Shaping a minibinder against a YbaB/EbfC family protein

The starting design was a 92-residue helical minibinder, modelled with its second and third helices lying against a YbaB/EbfC family DNA-binding protein from Streptosporangiaceae. All structures and binding effects here were computed, not observed.

Target sequence: MTAQEDPTPYLDEEMRGLLAQFQADVRPLEELQESLDAVRGRGEAADGQVRAEVLPTGALGGLRIDPRAMRLGADAVAEAVLAAAGAAAEDLAAQMAGLMTTGLTPFADEVRRFTRD

Starting design: RSEFFKKLLREFKDFWEDEIPKLIRDGSPDSRAEAFKKLKERLIFLMVENKEEIKEDKADFKKMLEDMMDVFVLIINEKGEGVDEFFERLLQ

Folding the sequences together gives this model.
Amino acid sequence: MTAQEDPTPYLDEEMRGLLAQFQADVRPLEELQESLDAVRGRGEAADGQVRAEVLPTGALGGLRIDPRAMRLGADAVAEAVLAAAGAAAEDLAAQMAGLMTTGLTPFADEVRRFTRD
Amino acid sequence: RSEFFKKLLREFKDFWEDEIPKLIRDGSPDSRAEAFKKLKERLIFLMVENKEEIKEDKADFKKMLEDMMDVFVLIINEKGEGVDEFFERLLQ
């Protein structure tokens, strides 16, 4: 039996029942992970002339600079990009915290085992 | 916990140490999804390899599965930090 193939058909009925119960228990965590993966943080600076989007990893995934922003000069545009990216990161963190709070509520006992002391 | 289930936990712990931390340290969404997939696939493999012994004490195996849920929570909640301590506690 190779690990790359689904070995579920090789289990008898009793073992498939145990596996099904486990998979049902894990399913909400899989859904939470999928939701976390879909989140994007968005931020703006320079009166909306610079807009940033960050991916769940925190990496910058999108950047739009209005042509009007070029009148500000290179240093000011660079500062606006950093500010927009920072705002996007804060937005991402807030959305992820909300999803974690809601999504982990069913697993409060598991979470408490790992909290301090 | 019986010596048999401690053996299963050690095999799962070894799999974790070899395969999973690199995936979840990357931080990408695909890496965490792959970690969940690999953990589930490993569990199924161990169930097939050890099905006769597991069937001798299904209640203890079910308890072990419930404890293993903590690994999945740790991947989401703590990016895998604390999994080593988790296995150490279960293997005592």

The binder's second helix ran along the target's N-terminal stretch as far as Asp37. Its third helix shared target Phe22 with the second and also reached the far end of the target chain, from Met100 to Phe114. Each variant was compared with the reference, the best design up to that point, and its replacements were carried forward only if it became the new reference.

We began with M69W+F72N. Binder Met69 had touched target Phe22, Asp25, Val26 and Phe107, and binder Phe72 lay on Phe22 and Val26. Predicted binding dropped sharply, and no reliable complex emerged. Tryptophan may have crowded the site, or asparagine may have covered the greasy surface poorly.

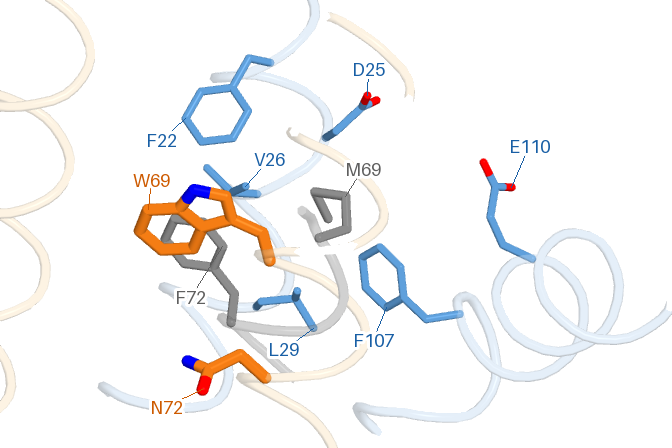
M69W+F72N near target Phe22, Val26 and Phe107, with old side chains gray, new ones orange and target residues blue. Dashes in these pictures mark polar contacts in a single prediction; the text counts only contacts that most of the models share.

In R32V+L65F, the binder's arginine had hydrogen-bonded to target Gln33 and paired with Asp37, while its leucine rested on Phe22. The pair rendered the binder far less potent in the prediction. With no dependable placement to inspect, neither replacement could be singled out.

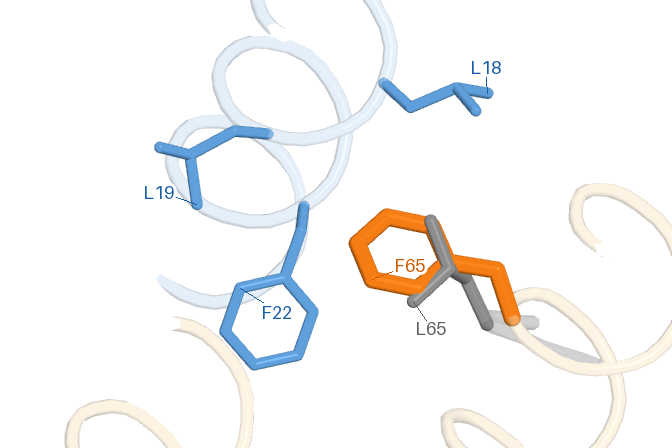
L65F beside target Leu18, Leu19 and Phe22.

E66S+F72Y changed a glutamate with no lasting target contact and the phenylalanine lying on target Phe22 and Val26. Its predicted binding was judged better, and it became the reference. Ser66 made no lasting contact either, but Tyr72 touched target Val26 and Glu30, and binder Met68 met Phe22. Tyrosine plausibly suited this border, offering a ring to the valine and a polar tip to the glutamate, though serine may have contributed.

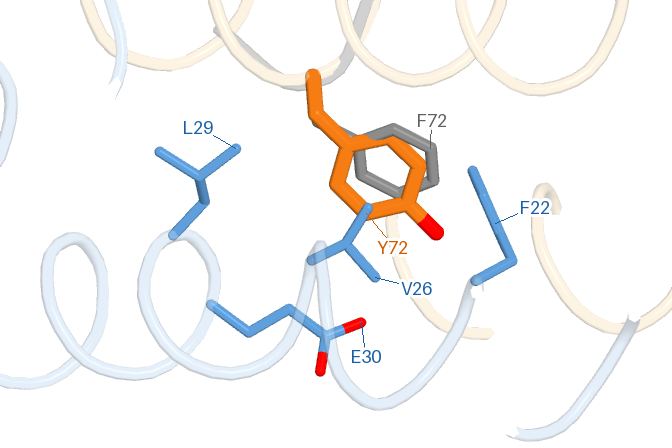
F72Y among target Phe22, Val26, Leu29 and Glu30.

F61H+L65F altered binder residues resting on target Leu18 and Phe22, respectively. Computed affinity was greatly reduced, with no credible docking. Phe65 had now featured in two such losses, hinting that a ring fitted badly there, although the more polar histidine could also have hurt.

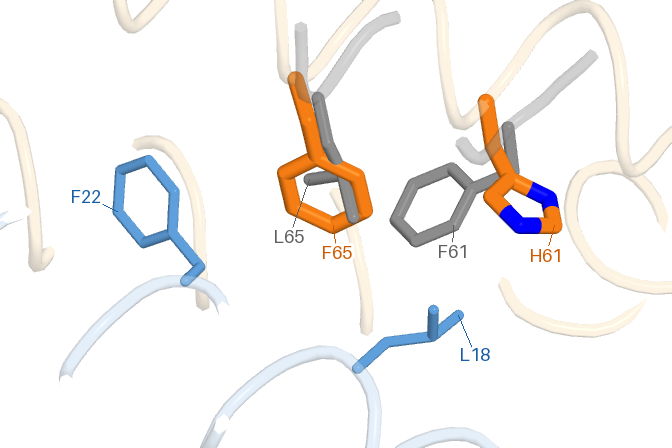
F61H+L65F next to target Leu18 and Phe22.

F36Y+L65Y put tyrosines where binder Phe36 had touched target Gln33 and binder Leu65 had touched Phe22. It yielded a binder expected to grip far less firmly. The model again found no convincing arrangement, strengthening the suspicion that position 65 lacked room for an aromatic side chain.

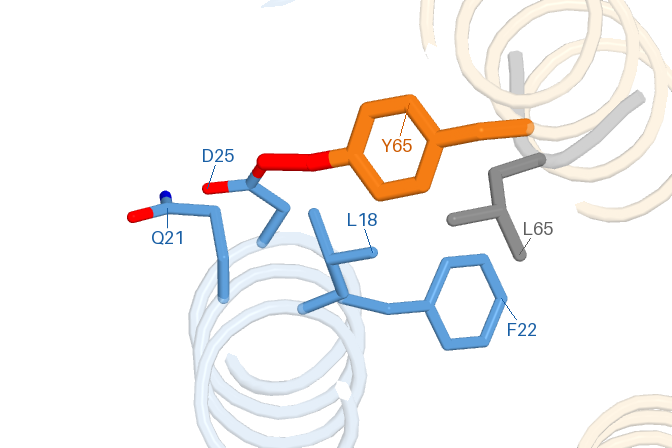
L65Y near target Leu18, Gln21, Phe22 and Asp25.

Next came I44V+M69K. Binder Ile44 had contacted target Pro7 and Leu19, and binder Met69 now leaned on Asp25. The prediction placed it about level with the reference, which stayed. Val44 kept both contacts, while Lys69 touched target Val26 and Phe107 and formed a salt bridge with Glu110. Both seemed tolerated, but the new charge pair brought no evident net gain.

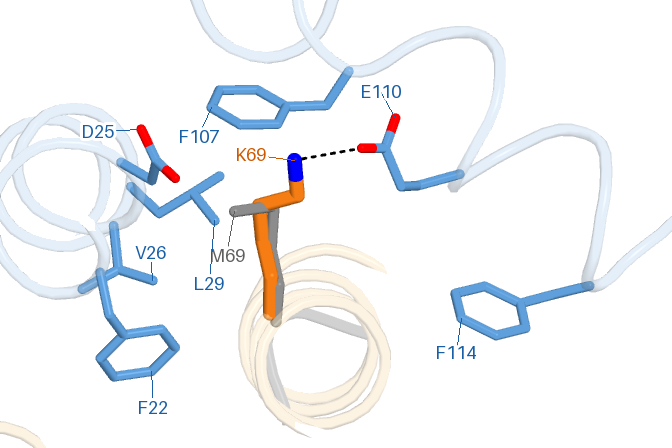
M69K among target Asp25, Val26, Phe107 and Glu110.

We then tried L43M+K51F. Binder Leu43 had sat on target Phe22, while binder Lys51 touched Met15 and hydrogen-bonded to the backbone of Tyr10. Binding fell, according to the model. Met43 kept Phe22, and Phe51 lay against Asp12 and Met15 without the hydrogen bond. Binder Ile44 and Met47 lost target Pro7 and Leu11, so the ring may have unsettled the nearby packing.

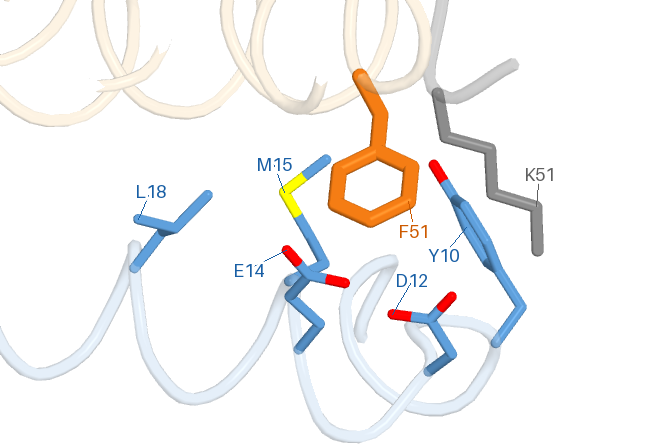
K51F beside target Tyr10, Asp12 and Met15.

L65R+V73A replaced the binder's leucine on target Phe22 and its valine on Leu29. This made the binder much less potent by prediction. Yet Arg65 kept Phe22, hydrogen-bonded to Gln21 and paired with Asp25, while Ala73 touched Phe107 and Val111 instead of Leu29. Perhaps alanine underfilled a hydrophobic hollow, or arginine was too long; the added polar contacts did not rescue the pair.

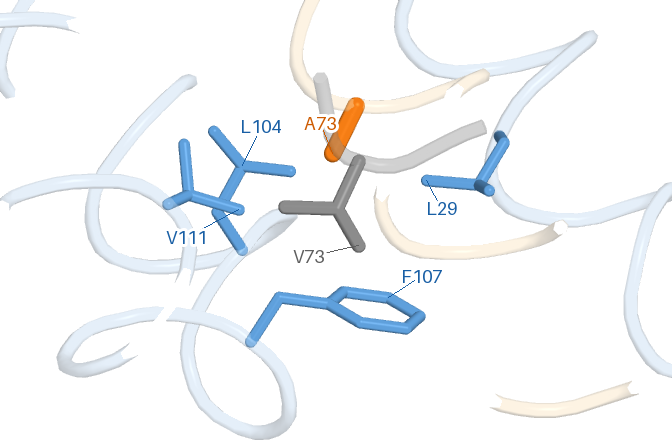
V73A among target Leu29, Leu104, Phe107 and Val111.

In K40L+S66W, binder Lys40 had only grazed target Gln23, and Ser66 had no regular partner. Its computed binding was judged far worse. No trustworthy complex was found, leaving the cause open, although tryptophan would demand much more space than serine.

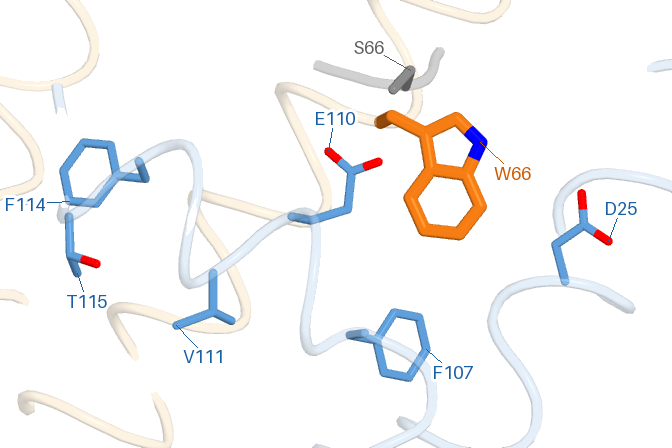
S66W near target Phe107, Glu110 and Phe114.

K62E+L65V changed binder residues touching target Leu18 and Phe22, respectively. Predicted affinity was reduced. Glu62 lost hold of the target, and although Val65 kept Phe22, binder Met68 lost it. An extra negative charge may have been unwelcome near this acidic target, and valine is also less comfortable in a helix than leucine.

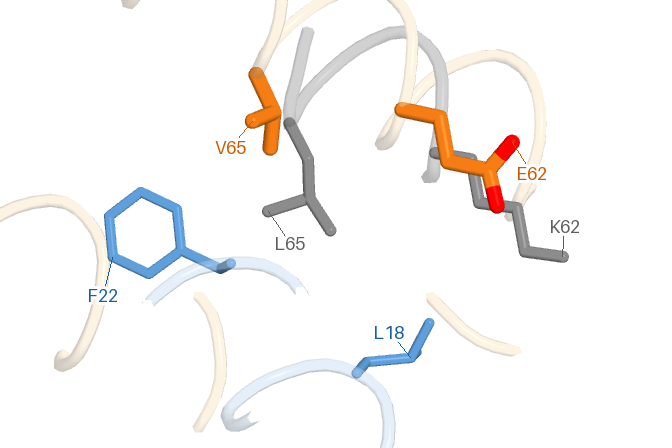
K62E+L65V beside target Leu18 and Phe22.

R32Q+L43V replaced the arginine that touched target Gln33 and paired with Asp37, together with the leucine on Phe22. The resulting binder gripped less firmly in the model. Gln32 kept only Gln33, and Val43 still reached Phe22, but binder Met68 came off that ring. Shortening position 43 may have loosened the packing there; the lost salt bridge was not necessarily responsible.

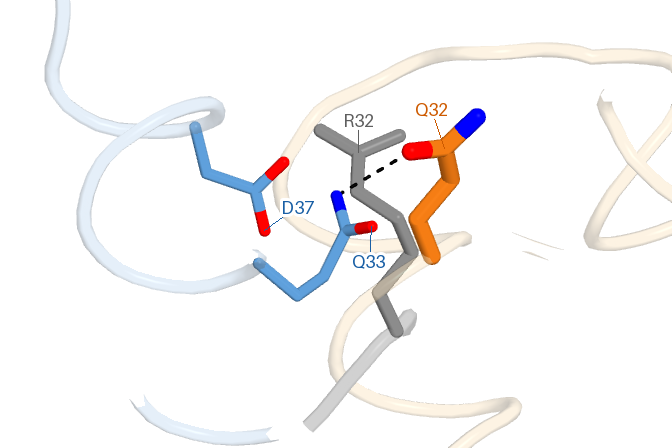
R32Q next to target Gln33 and Asp37.

In P29Y+K58Y, the binder's proline had touched target Asp37, and its lysine had formed a salt bridge with Glu14. The calculation put the variant roughly even with the reference, which was retained. Tyr29 found no stable partner, whereas Tyr58 hydrogen-bonded to Asp12 and covered Glu14, Met15 and Leu18. Those gains may have offset the lost charge pairs at Glu14 and Asp37.

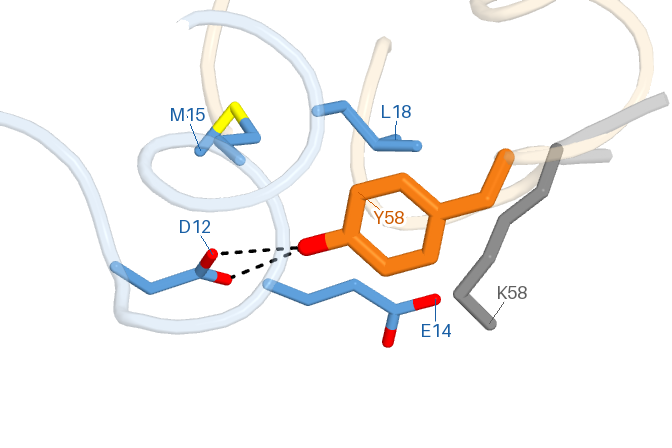
K58Y among target Asp12, Glu14, Met15 and Leu18.

We tried D67E+N77Y, where binder Asp67 had no persistent contact and binder Asn77 touched target Met100 and Leu104. Modelled binding dropped. Glu67 remained unengaged, while Tyr77 kept both contacts and added Val111. Binder Met47 lost target Leu11, but the contacts did not really explain the decline.

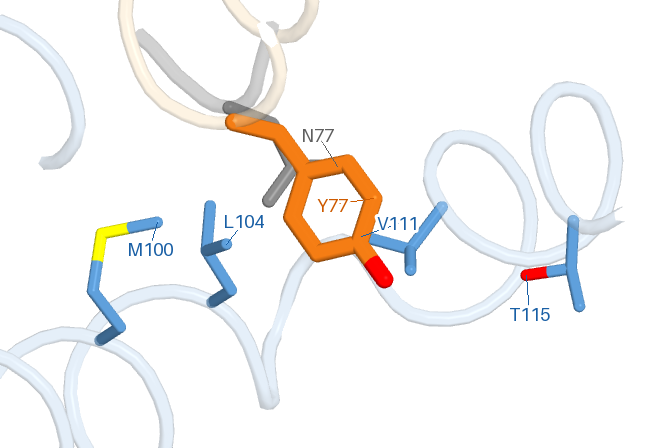
N77Y near target Met100, Leu104 and Val111.

A33K+K51L changed an alanine with no regular contact and the lysine that touched target Met15 and bonded to the Tyr10 backbone. It rendered the binder more potent in the prediction and became the reference. Lys33 reached target Glu34, and Leu51 settled on Leu11 and Met15. Leucine may have fitted this hydrophobic patch better than lysine or the bulkier phenylalanine, though Lys33 could share the credit.

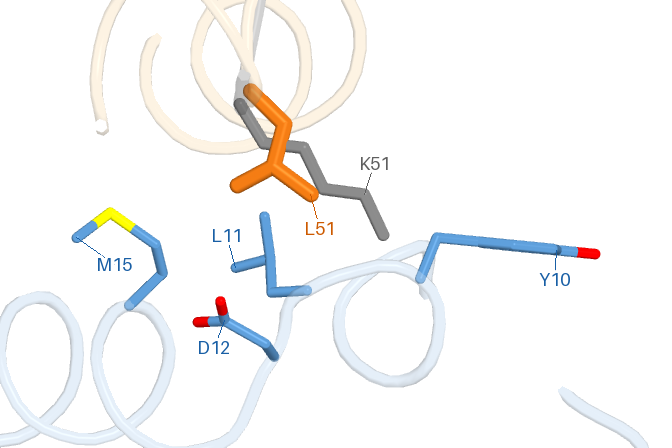
K51L beside target Tyr10, Leu11 and Met15.

F61L+F86W altered two binder phenylalanines, one on target Leu18 and the other, in the fourth helix, on Phe114. Its predicted binding was judged much worse, and no reliable pose remained. Both variants that removed Phe61 had fared this way, suggesting its ring mattered, though each carried another replacement.

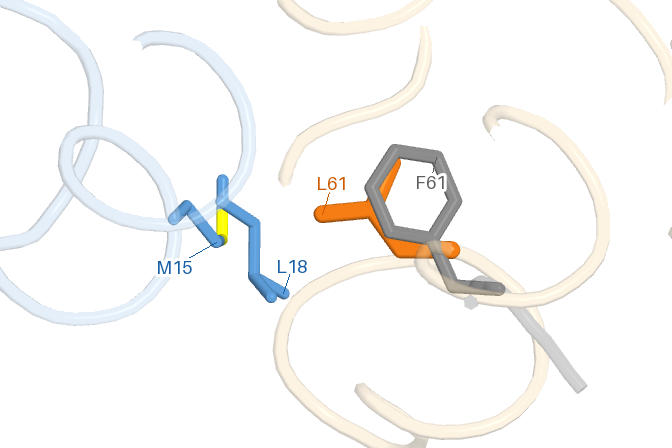
F61L near target Met15 and Leu18.

D67V+M69K replaced the unengaged aspartate and the methionine, which in this reference touched target Phe22, Asp25 and Phe107. Computed affinity improved, and both were carried forward. Val67 had no consistent contact, and Lys69 touched Val26, so direct contacts explained little. Trading an acid away and adding a base may have suited the negatively charged target, but lysine's earlier level result left its own contribution uncertain.

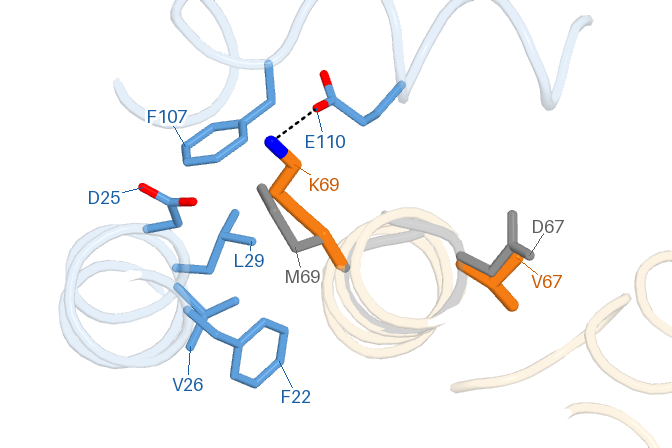
D67V+M69K near target Phe22, Asp25, Val26 and Glu110.

In L65Q+D70V, the leucine had rested on target Phe22. Binder Asp70 had touched Phe114 and paired with Arg113, but sat close to the like-charged Glu110. The variant was expected to grip more firmly and became the reference. Gln65 kept Phe22 and hydrogen-bonded to the Leu18 backbone, while Val70 lay on Glu110 and Val111. Binder Ser66 now bonded to Glu110 and joined Lys63 against Phe114. Relieving the repulsion probably let this helix settle, and slender glutamine apparently fitted position 65.

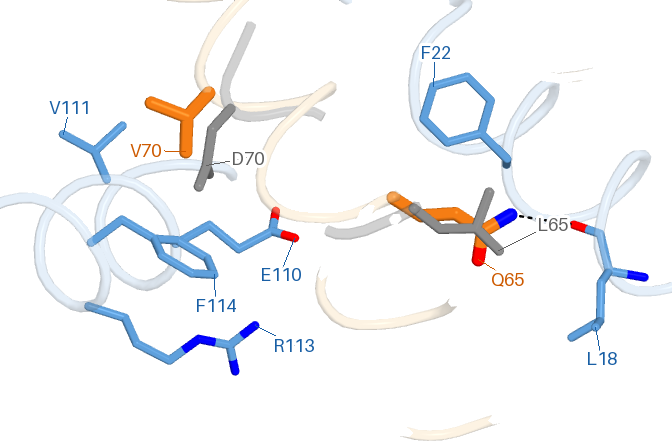
L65Q+D70V among target Leu18, Phe22, Glu110, Val111 and Phe114.

R32I+I44V changed the arginine on target Gln33 and Asp37 and the isoleucine on Pro7 and Leu19. The prediction placed it above the reference, and both replacements were kept. Ile32 retained Gln33 without the salt bridge, which was evidently dispensable here, and Val44 retained both partners. Binder Leu43 and Met47 gained target Leu19 and Leu18, suggesting a snugger second helix, though neither replacement could be credited alone.

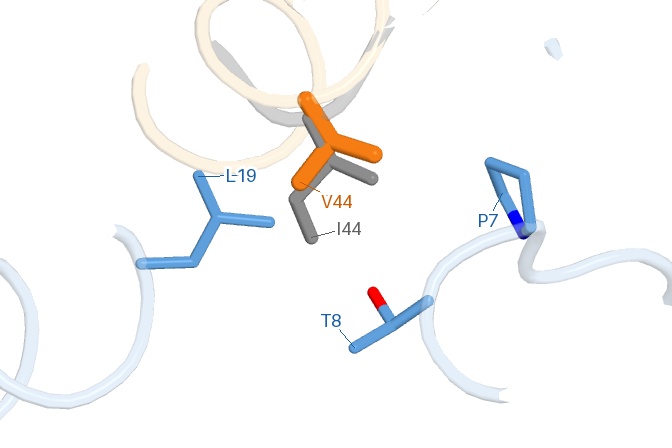
I44V beside target Pro7, Thr8 and Leu19.

That variant was the overall best, predicted to bind far better than the start and with a confidently modelled interface. It carried R32I+A33K+I44V+K51L+L65Q+E66S+D67V+M69K+D70V+F72Y.

Final design: RSEFFKKLLREFKDFWEDEIPKLIRDGSPDSIKEAFKKLKERLVFLMVENLEEIKEDKADFKKMQSVMKVVYVLIINEKGEGVDEFFERLLQ

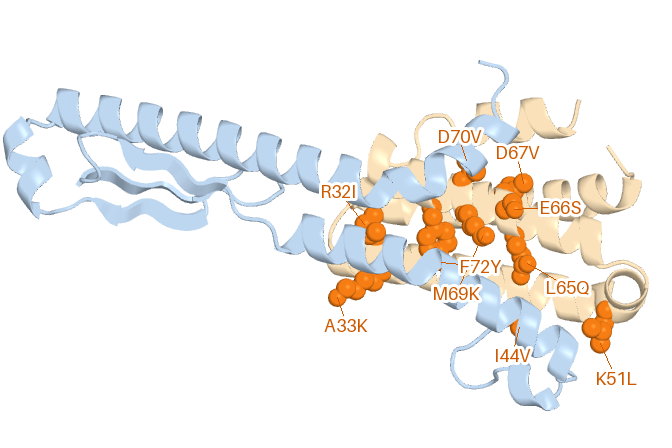
The whole final complex, with the target pale blue, the binder pale orange and side chains that differ from the start as orange spheres.

What the predictions favored was close hydrophobic packing with few acids facing the target. Binder Leu43, Val44, Met47, Leu51 and Phe61 covered the patch formed by target Pro7, Leu11, Met15, Leu18 and Leu19. Target Phe22 was the hub, surrounded by binder Leu43, Gln65, Met68, Lys69 and Tyr72. Binder Val73 and Ile76 joined target Leu29 to the region from Met100 to Val111, while Val67, Val70 and Phe86 met Phe114.

Around that core, the models favored lysines at binder positions 40, 55, 58 and 69, paired with target Glu30, Asp12, Glu14, and Asp25 plus Glu110, respectively. They also favored a slim polar side chain at 65, a small one at 66, an uncharged one at 70 and tyrosine at 72. They argued against rings at 65, tryptophan at 66 or 69, an acid at 62, shrinking 43 or 73, and giving up Phe61. Because replacements always came in pairs, these remained inferences, but extra bulk or an extra salt bridge was no guarantee of better predicted binding.